# An antibody Fv against a DUF3467 protein

The starting design is an antibody Fv set against a DUF3467 domain-containing protein from a Chloroflexota bacterium. All structures and binding outcomes here are computed predictions, not laboratory measurements.

Target: MEADPELITIVEGPPPEFRTVNDEWMYSLLDSARPFFISLCQVRSLKGQILMERCQRTWHAQRSIHLDFPTMSGLRKQLEIVAAKYEALPEGDLLNLWVRHQPQDIQDNMPRRADEDEA

Starting design: VH: QVQLVQSGAEVKKPGASVKVSCKASGYTGTDYDVSWVRQAPGQGIEWMGWILIYNGRKNYAQKVQGRVTMTTDRSTSTAYMDLRSLRSDDTAVYYCARDNGPENTISGFFYAMAVWGQGTTVTVSS VL: DVVMTQSPLSLPVTLGQPASISCRSSQSLLDRFGYIDLNWFQQRPGQSPRRLIYKVSSRDSGVPDRFSGSGSGTDFTLKISRVEAEDVGFYYCMQMLNLKGTFGGGTKVEIK

Predicted starting complex, target first:
Amino acid sequence: MEADPELITIVEGPPPEFRTVNDEWMYSLLDSARPFFISLCQVRSLKGQILMERCQRTWHAQRSIHLDFPTMSGLRKQLEIVAAKYEALPEGDLLNLWVRHQPQDIQDNMPRRADEDEA
Amino acid sequence: QVQLVQSGAEVKKPGASVKVSCKASGYTGTDYDVSWVRQAPGQGIEWMGWILIYNGRKNYAQKVQGRVTMTTDRSTSTAYMDLRSLRSDDTAVYYCARDNGPENTISGFFYAMAVWGQGTTVTVSS
Amino acid sequence: DVVMTQSPLSLPVTLGQPASISCRSSQSLLDRFGYIDLNWFQQRPGQSPRRLIYKVSSRDSGVPDRFSGSGSGTDFTLKISRVEAEDVGFYYCMQMLNLKGTFGGGTKVEIK
């Protein structure tokens, strides 16, 4: 089987912003042999259901799928998607993607202060 | 790379129905949106609605709600717009349009009408 | 429904001169995620419409850089910095707030 990772690629719109999951169970992962973080990004997509279902099929086949995204500097990164859900809204689908990463992997994509995030 | 080819011109009488097809060709995926618009002679462009081929999710313009049905055939990559109870003011060129992104991408910040069909002239006359 | 009002309806322009087309919406086009789905289309005589600008100010592939879009809230502008003969035709703004679209009434650009 070819080892090429499956990708979901952000081609338009702003770089995604990530928020790290802080639930108590996540502390056990930090004490593991290979500690990591889980962070959430939310992106708007008309294809949210399709993308979530593709993630599910990929995981069912025991393969990984990665989010390919731009950083604020313009360089691209890829992080493993470990969970996905979508919500259909009047303004389009909201796709929730949880990614597995090391702390430095998302530094360029952290939320800014609220006054900087306001238009 | 993607081309949208619409069915040929139609001449109809008032009260009839018309069904316009829009077939995607080239190296298309199976899951994309299709928008329908129309343009009466000498008039501007009027949005009619859209349909998502994957699951049939759709929105129609209020002006045509109740008279229009948009459907898809995923096996042939074809979208259809069926307009019933035709009136003379339905005389127009009907266009289909879709996004230009590959199936595996996130480009849904904005609704896309990037690729357009050639248009289908529908004439409604007594 | 969101109403899109374009002005002017007719815009005669001398070759090489700038042109500016205004589009105003009946309500803010800013959605709850901070995005504005405002687009500009060109229709040359005898042709299908062609998207020029999406997300207010982003040019489509193959669109000359003499075309630019700007605006926010309810007021939007398409500018052509130096009009060329091939720019003759109709221009439409179009919004898609809440996935229900409406077009402006159109602006005819012609060479005087």
């Amino acid at each position: 089987m070819e080892a090429d990772p499956e990708l979901i690629t952000i081609v338009e719109g702003p770089p995604p912003e990530f928020r790290t999951v802080n639930d108590e169970w996540m502390y056990s992962l930090l004490d593991s042999a290979r500690p990591f973080f889980i962070s959430l990004c939310q992106v708007r997509s008309l294809k949210g259901q399709i993308l979530m279902e593709r993630c599910q099929r990929t995981w069912h086949a025991q393969r990984s799928i990665h989010l390919d995204f731009p950083t604020m500097s313009g360089l691209r990164k890829q992080l493993e998607i470990v969970a996905a859900k979508y919500e259909a809204l009047p303004e389009g689908d909201l796709l929730n993607l949880w990614v597995r990463h090391q702390p430095q992997d998302i530094q360029d994509n952290m939320p800014r202060r609220a006054d900087e995030d306001e238009a | 790379q993607v081309q949208l080819v619409q069915s040929g011109a139609e001449v109809k009488k008032p009260g009839a129905s018309v069904k316009v097809s829009c077939k995607a060709s080239g190296y298309t995926g199976t899951d994309y949106d299709v928008s329908w618009v129309r343009q009466a002679p000498g008039q501007g462009i009027e949005w009619m609605g859209w349909i998502l081929i994957y699951n049939g999710r759709k929105n129609y313009a209020q002006k045509v709600q109740g008279r229009v049905t948009m459907t898809t055939d995923r096996s042939t990559s074809t979208a259809y717009m069926d307009l019933r109870s035709l009136r003379s003011d339905d005389t127009a060129v009907y266009y289909c349009a879709r996004d230009n992104g590959p199936e595996n991408t996130i480009s849904g910040f904005f609704y896309a009408m990037a690729v357009w069909g050639q248009g289908t002239t529908v004439t409604v006359s007594s | 429904d969101v109403v899109m009002t374009q002005s002017p309806l007719s815009l005669p322009v001398t070759l090489g001169q700038p042109a500016s087309i205004s589009c105003r919406s009946s309500q803010s086009l800013l959605d709850r995620f901070g995005y504005i789905d405002l687009n500009w289309f060109q229709q040359r005589p005898g042709q299908s419409p062609r998207r020029l600008i999406y997300k207010v100010s982003s040019r489509d592939s193959g669109v000359p850089d003499r075309f630019s879009g700007s605006g926010s809230g309810t007021d939007f502008t398409l500018k052509i910095s130096r009009v060329e003969a091939e720019d003759v035709g109709f221009y439409y703004c179009m919004q898609m707030l809440n996935l229900k679209g409406t077009f402006g009434g159109g602006t005819k650009v012609e060479i005087k």

Numbering runs sequentially along each chain. Heavy-chain CDR-H3 pairs with the backbone of target T9 and V11, placing its I106 among target I8, I10, V43 and L51. CDR-H1 and CDR-H2 meet the helix around target I50, while light-chain CDR-L1 forms salt bridges with target R44 and E91. Each variant is compared with the baseline, the best design so far.

## CDR-H3 and its surroundings

How does heavy-chain D31L/T105Y bind compared with the baseline?

Prediction: About equally well. Y105 keeps the contact with target V11 and adds T9, while L31 loses the aspartate's contact with target I50. The gain and loss may offset each other.

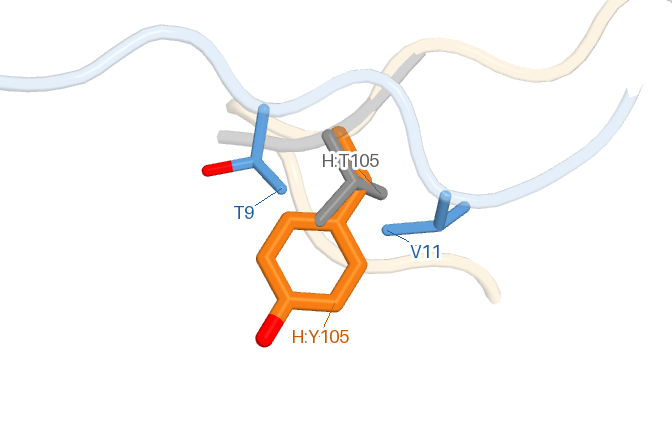
Heavy-chain T105Y, with the old side chain gray, the new one orange, and target T9 and V11 blue. Throughout, dashed lines are the polar contacts of just the one model drawn; the text counts only contacts that most of the models share.

Is heavy-chain G108T with light-chain Y54W worth pursuing?

Prediction: Not for binding, which is essentially unchanged. T108 hydrogen-bonds to target E12 and R44, where glycine offers little. W54 lies against target E12 and G13 but lacks the tyrosine's hydrogen bond to E12.

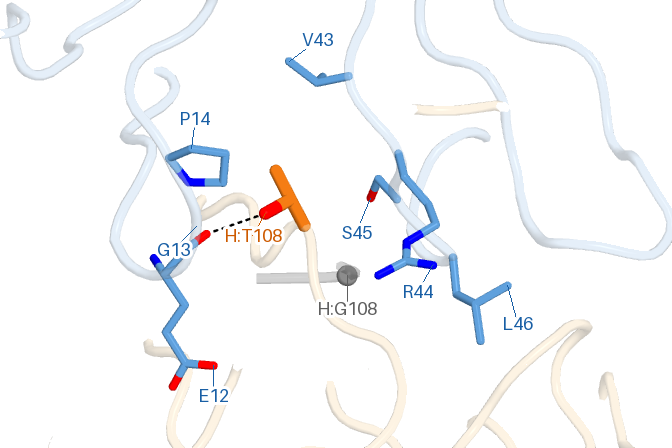
Heavy-chain G108T near target E12 and R44.

Is heavy-chain D99G/G108E beneficial, detrimental or neutral?

Prediction: Neutral. Removing D99 breaks a salt bridge to target K47, while E108 forms one with target R44, plausibly an even trade.

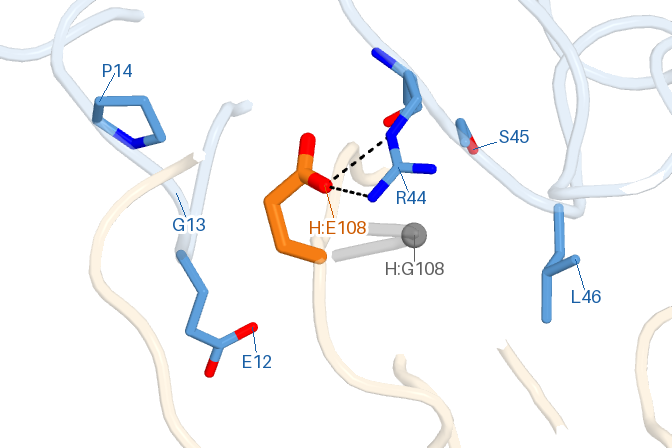
Heavy-chain G108E near target G13 and R44.

## Charged and polar contacts across both chains

Is heavy-chain R57H with light-chain N98D an improvement or a regression?

Prediction: A regression. The variant cannot be placed reliably, so its contacts are unknown. Shorter, mostly neutral histidine may lose R57's salt bridge to target D93 and hydrogen bond to the L89 backbone. D98 could also repel target E91.

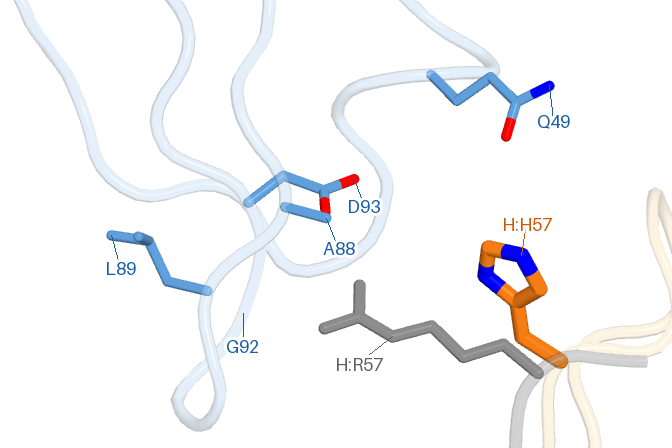
Heavy-chain R57H with target L89 and D93.

Does heavy-chain D31E/F109K bind better or worse?

Prediction: Worse. In the baseline, D31 touches target I50 and F109 covers target E12 and G13. Losing that aromatic cover may matter, but the modelled arrangement is too uncertain to tell.

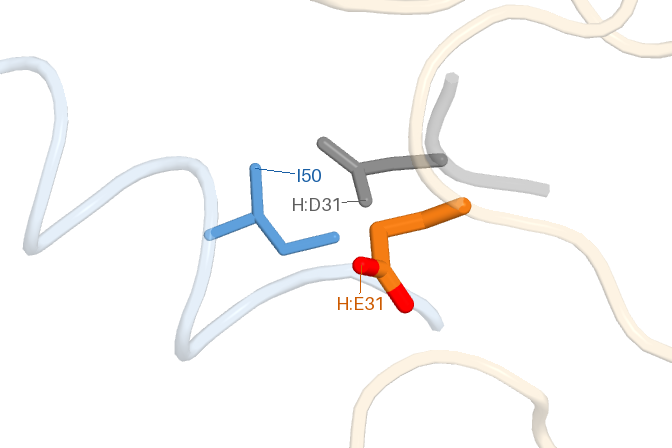
Heavy-chain D31E with target I50.

How does light-chain Y35E/N98V compare with the baseline?

Prediction: It binds much the same. E35 exchanges the ring's contacts with target P14 and R44 for a salt bridge to R44. V98 rests against target P90 and E91, while light-chain F33 loses touch with E91.

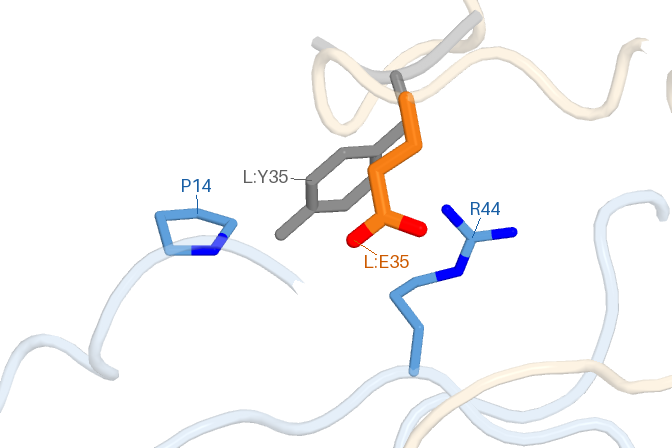
Light-chain Y35E beside target P14 and R44.

## CDR-H3 along the target's I10–P14 loop

Is heavy-chain T105S/G108Q worth pursuing?

Prediction: Yes, it binds far better and becomes the baseline. Where glycine only grazes target R44 and L46, Q108 nestles among target E12, G13, V43 and R44. Its backbone pairs with E12, and its side chain hydrogen-bonds to the P14 and R44 backbones. A long, neutral amide seems suited to bridging these stretches of the target. S105 also adds contact with target T9, so neither mutation earns sole credit.

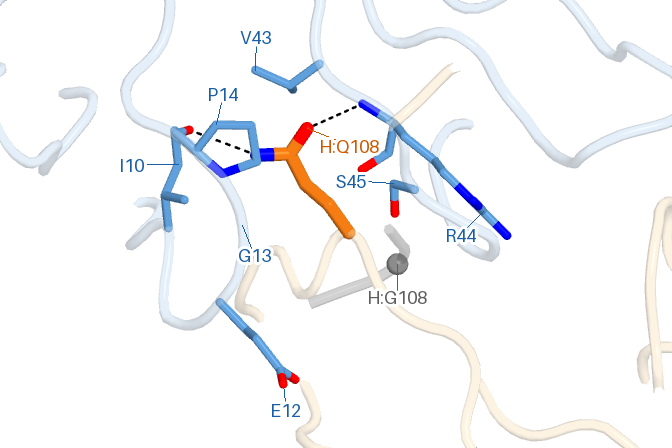
Heavy-chain G108Q among target E12, P14, V43 and R44.

Is heavy-chain T30V/S107D beneficial, detrimental or neutral?

Prediction: Detrimental. S107 hydrogen-bonds to target E12, whereas D107 puts a negative charge beside that glutamate. Repulsion is the likely cause, since position 30 makes no lasting contact either way.

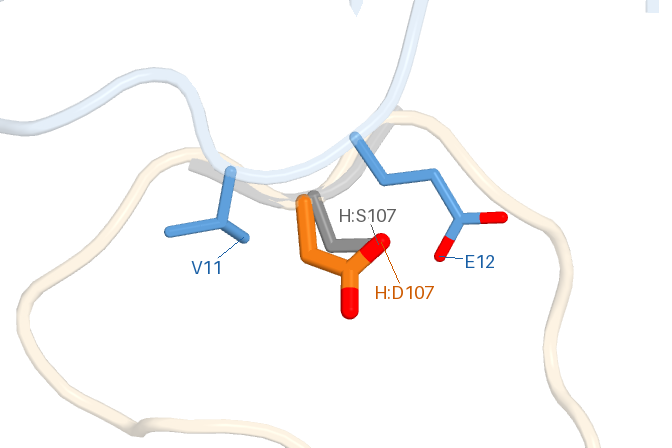
Heavy-chain S107D beside target V11 and E12.

Is heavy-chain Y54R/I106V an improvement or a regression?

Prediction: A large regression. V106 keeps the backbone pairing and touches target I10, but no longer reaches I8, V43, L51 or L95. Though just one carbon smaller, it probably underfills this hydrophobic pocket. R54 retains target I50 but loses Q49 and the hydrogen bond to E53, so both mutations may contribute.

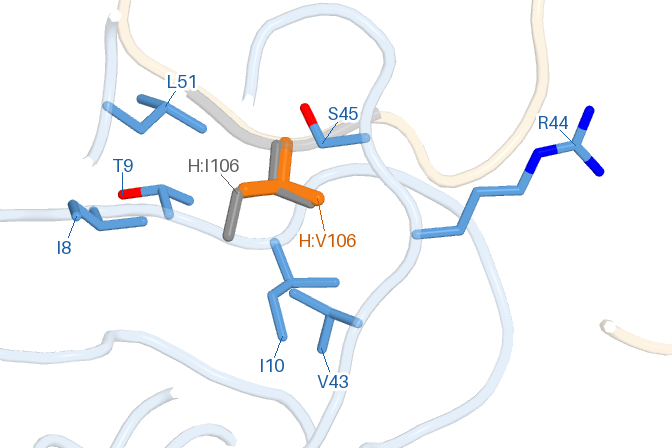
Heavy-chain I106V among target I8, I10, V43 and L51.

Does heavy-chain D31S/Q108L bind better or worse?

Prediction: Far worse. S31 preserves most of the aspartate's contacts. L108 still lies against target G13 and V43, but the backbone pairing with E12 and the side-chain hydrogen bonds disappear. This suggests that filling the space is insufficient without polar partners for the target's backbone.

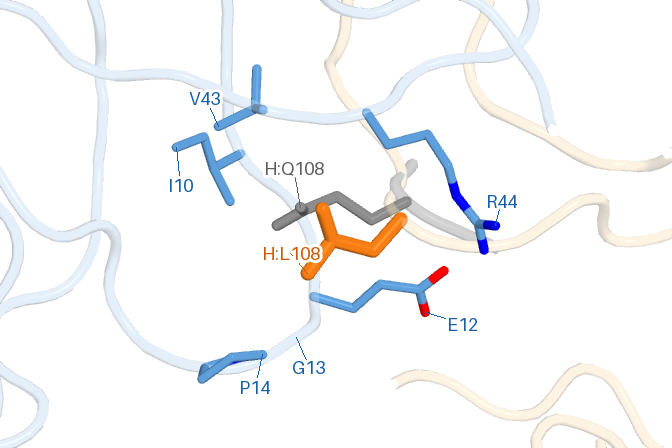
Heavy-chain Q108L near target G13, P14 and V43.

How does heavy-chain F109Y/Y111N bind compared with the baseline?

Prediction: More tightly, and it becomes the new baseline. Y109 settles against target E12, which F109 only brushes in the preceding baseline. N111 gives up the tyrosine's hydrogen bond to E12, and heavy-chain G101 gains a backbone hydrogen bond to target K47. The loop may sit better overall, though the mutations' effects cannot be separated.

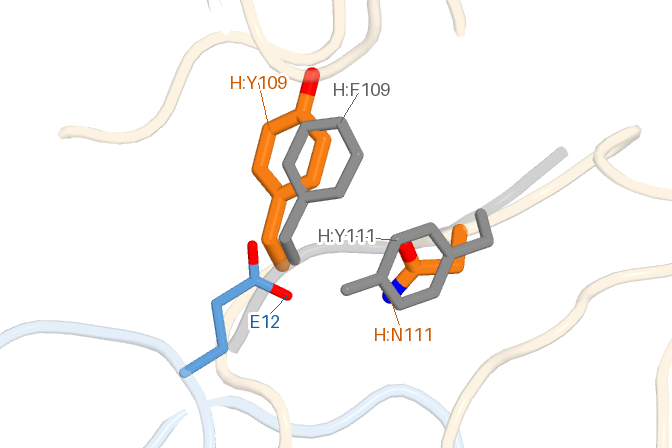
Heavy-chain F109Y/Y111N around target E12.

## The target's helix and neighbouring loops

Is heavy-chain N104G with light-chain N98L worth pursuing?

Prediction: Not for binding, which stays level. Position 104 hydrogen-bonds to target R54 through its backbone, which glycine can also do. L98 keeps contact with target P90 and extends to E91, without evident net benefit.

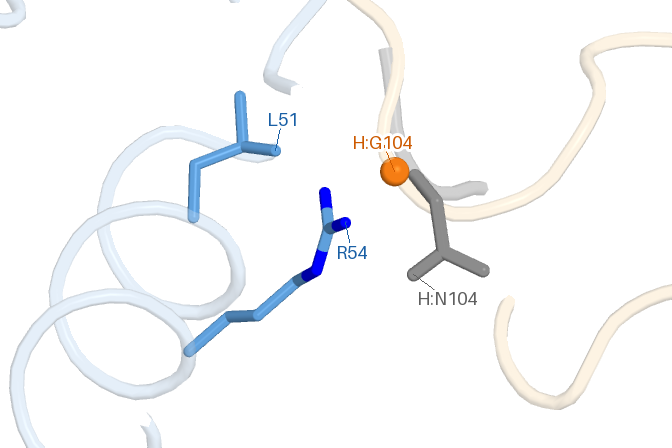
Heavy-chain N104G near target L51 and R54.

Is heavy-chain D33I with light-chain N98L beneficial, detrimental or neutral?

Prediction: Neutral. I33 leans on target L46 as aspartate does, and L98 again reaches target E91. Extra hydrophobicity here appears to add little.

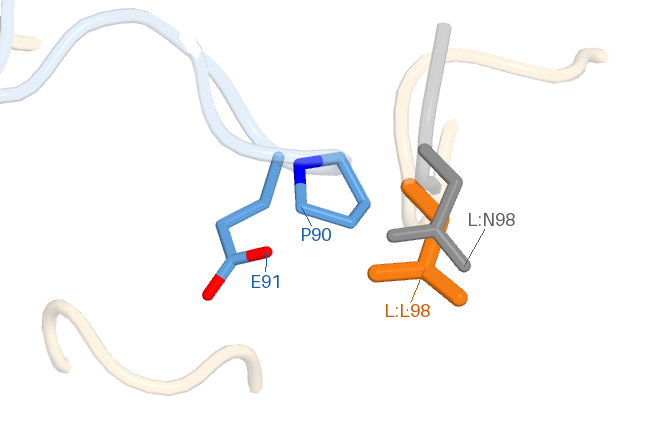
Light-chain N98L beside target P90 and E91.

Is heavy-chain Y54H/N104A an improvement or a regression?

Prediction: Neither; it performs on par. H54 keeps a ring against target Q49 and I50 and hydrogen-bonds to E53. A104 retains the backbone bond to target R54, again suggesting that the asparagine side chain is dispensable.

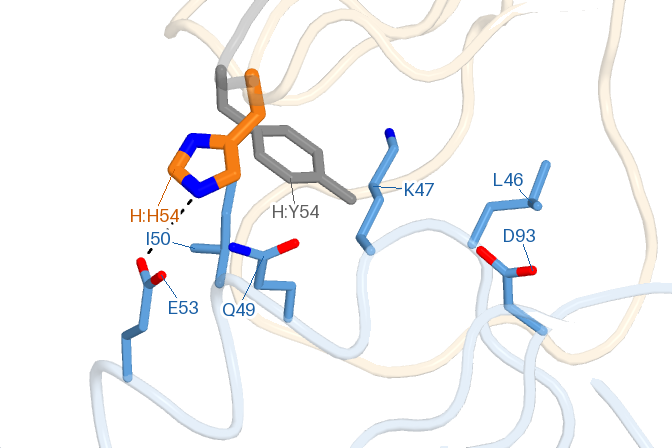
Heavy-chain Y54H near target Q49, I50 and E53.

Does heavy-chain Q108Y with light-chain D31K bind better or worse?

Prediction: Far worse. Y108 keeps the backbone pairing with target E12 but loses the hydrogen bond to P14. Its bulk may shift the loop, as heavy-chain S105 and I106 lose target T9 and L95, respectively. K31 finds no stable partner, and its charge may be unwelcome near target R44.

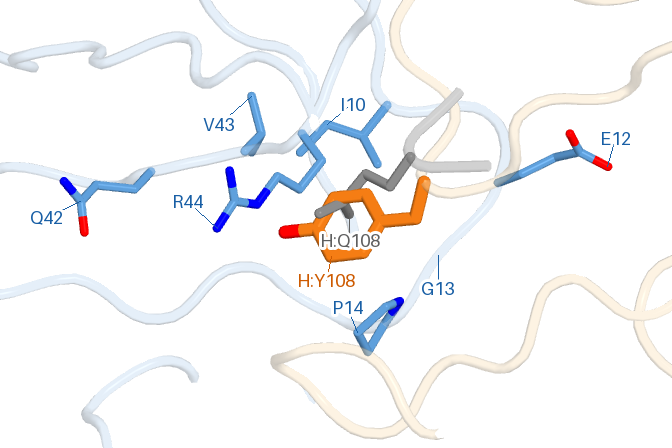
Heavy-chain Q108Y among target E12, P14 and V43.

## The whole interface

The best design carries heavy-chain T105S/G108Q/F109Y/Y111N and an unchanged light chain. It is predicted to bind far better than the start, with moderate confidence in the modelled interface.

Final design: VH: QVQLVQSGAEVKKPGASVKVSCKASGYTGTDYDVSWVRQAPGQGIEWMGWILIYNGRKNYAQKVQGRVTMTTDRSTSTAYMDLRSLRSDDTAVYYCARDNGPENSISQYFNAMAVWGQGTTVTVSS VL: DVVMTQSPLSLPVTLGQPASISCRSSQSLLDRFGYIDLNWFQQRPGQSPRRLIYKVSSRDSGVPDRFSGSGSGTDFTLKISRVEAEDVGFYYCMQMLNLKGTFGGGTKVEIK

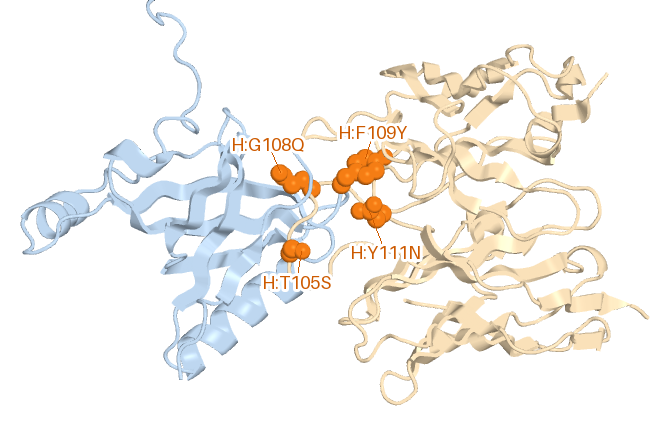
The final complex, with the target pale blue, the binder pale orange, and side chains that differ from the start as orange spheres.

The predictions favor a heavy-chain CDR-H3 that pairs with the target's backbone and offers isoleucine at 106 for the hydrophobic pocket, serine at 107 for target E12, and glutamine at 108 for backbone hydrogen bonds. Serine at 105 and the Y109/N111 pair complete the favored loop. Supporting contacts come from a ring at heavy-chain 54 against the helix, heavy-chain R57 beside target D93, and light-chain R32, F33 and Y35 around target E91 and R44.

Because the mutations come in pairs, advice on single positions is inferred. Heavy-chain 104 appears to tolerate small residues, and light-chain 98 aliphatic ones. In the heavy chain, the predictions argue against shrinking 106, an acid at 107, leucine or tyrosine at 108, lysine at 109, arginine at 54 and histidine at 57.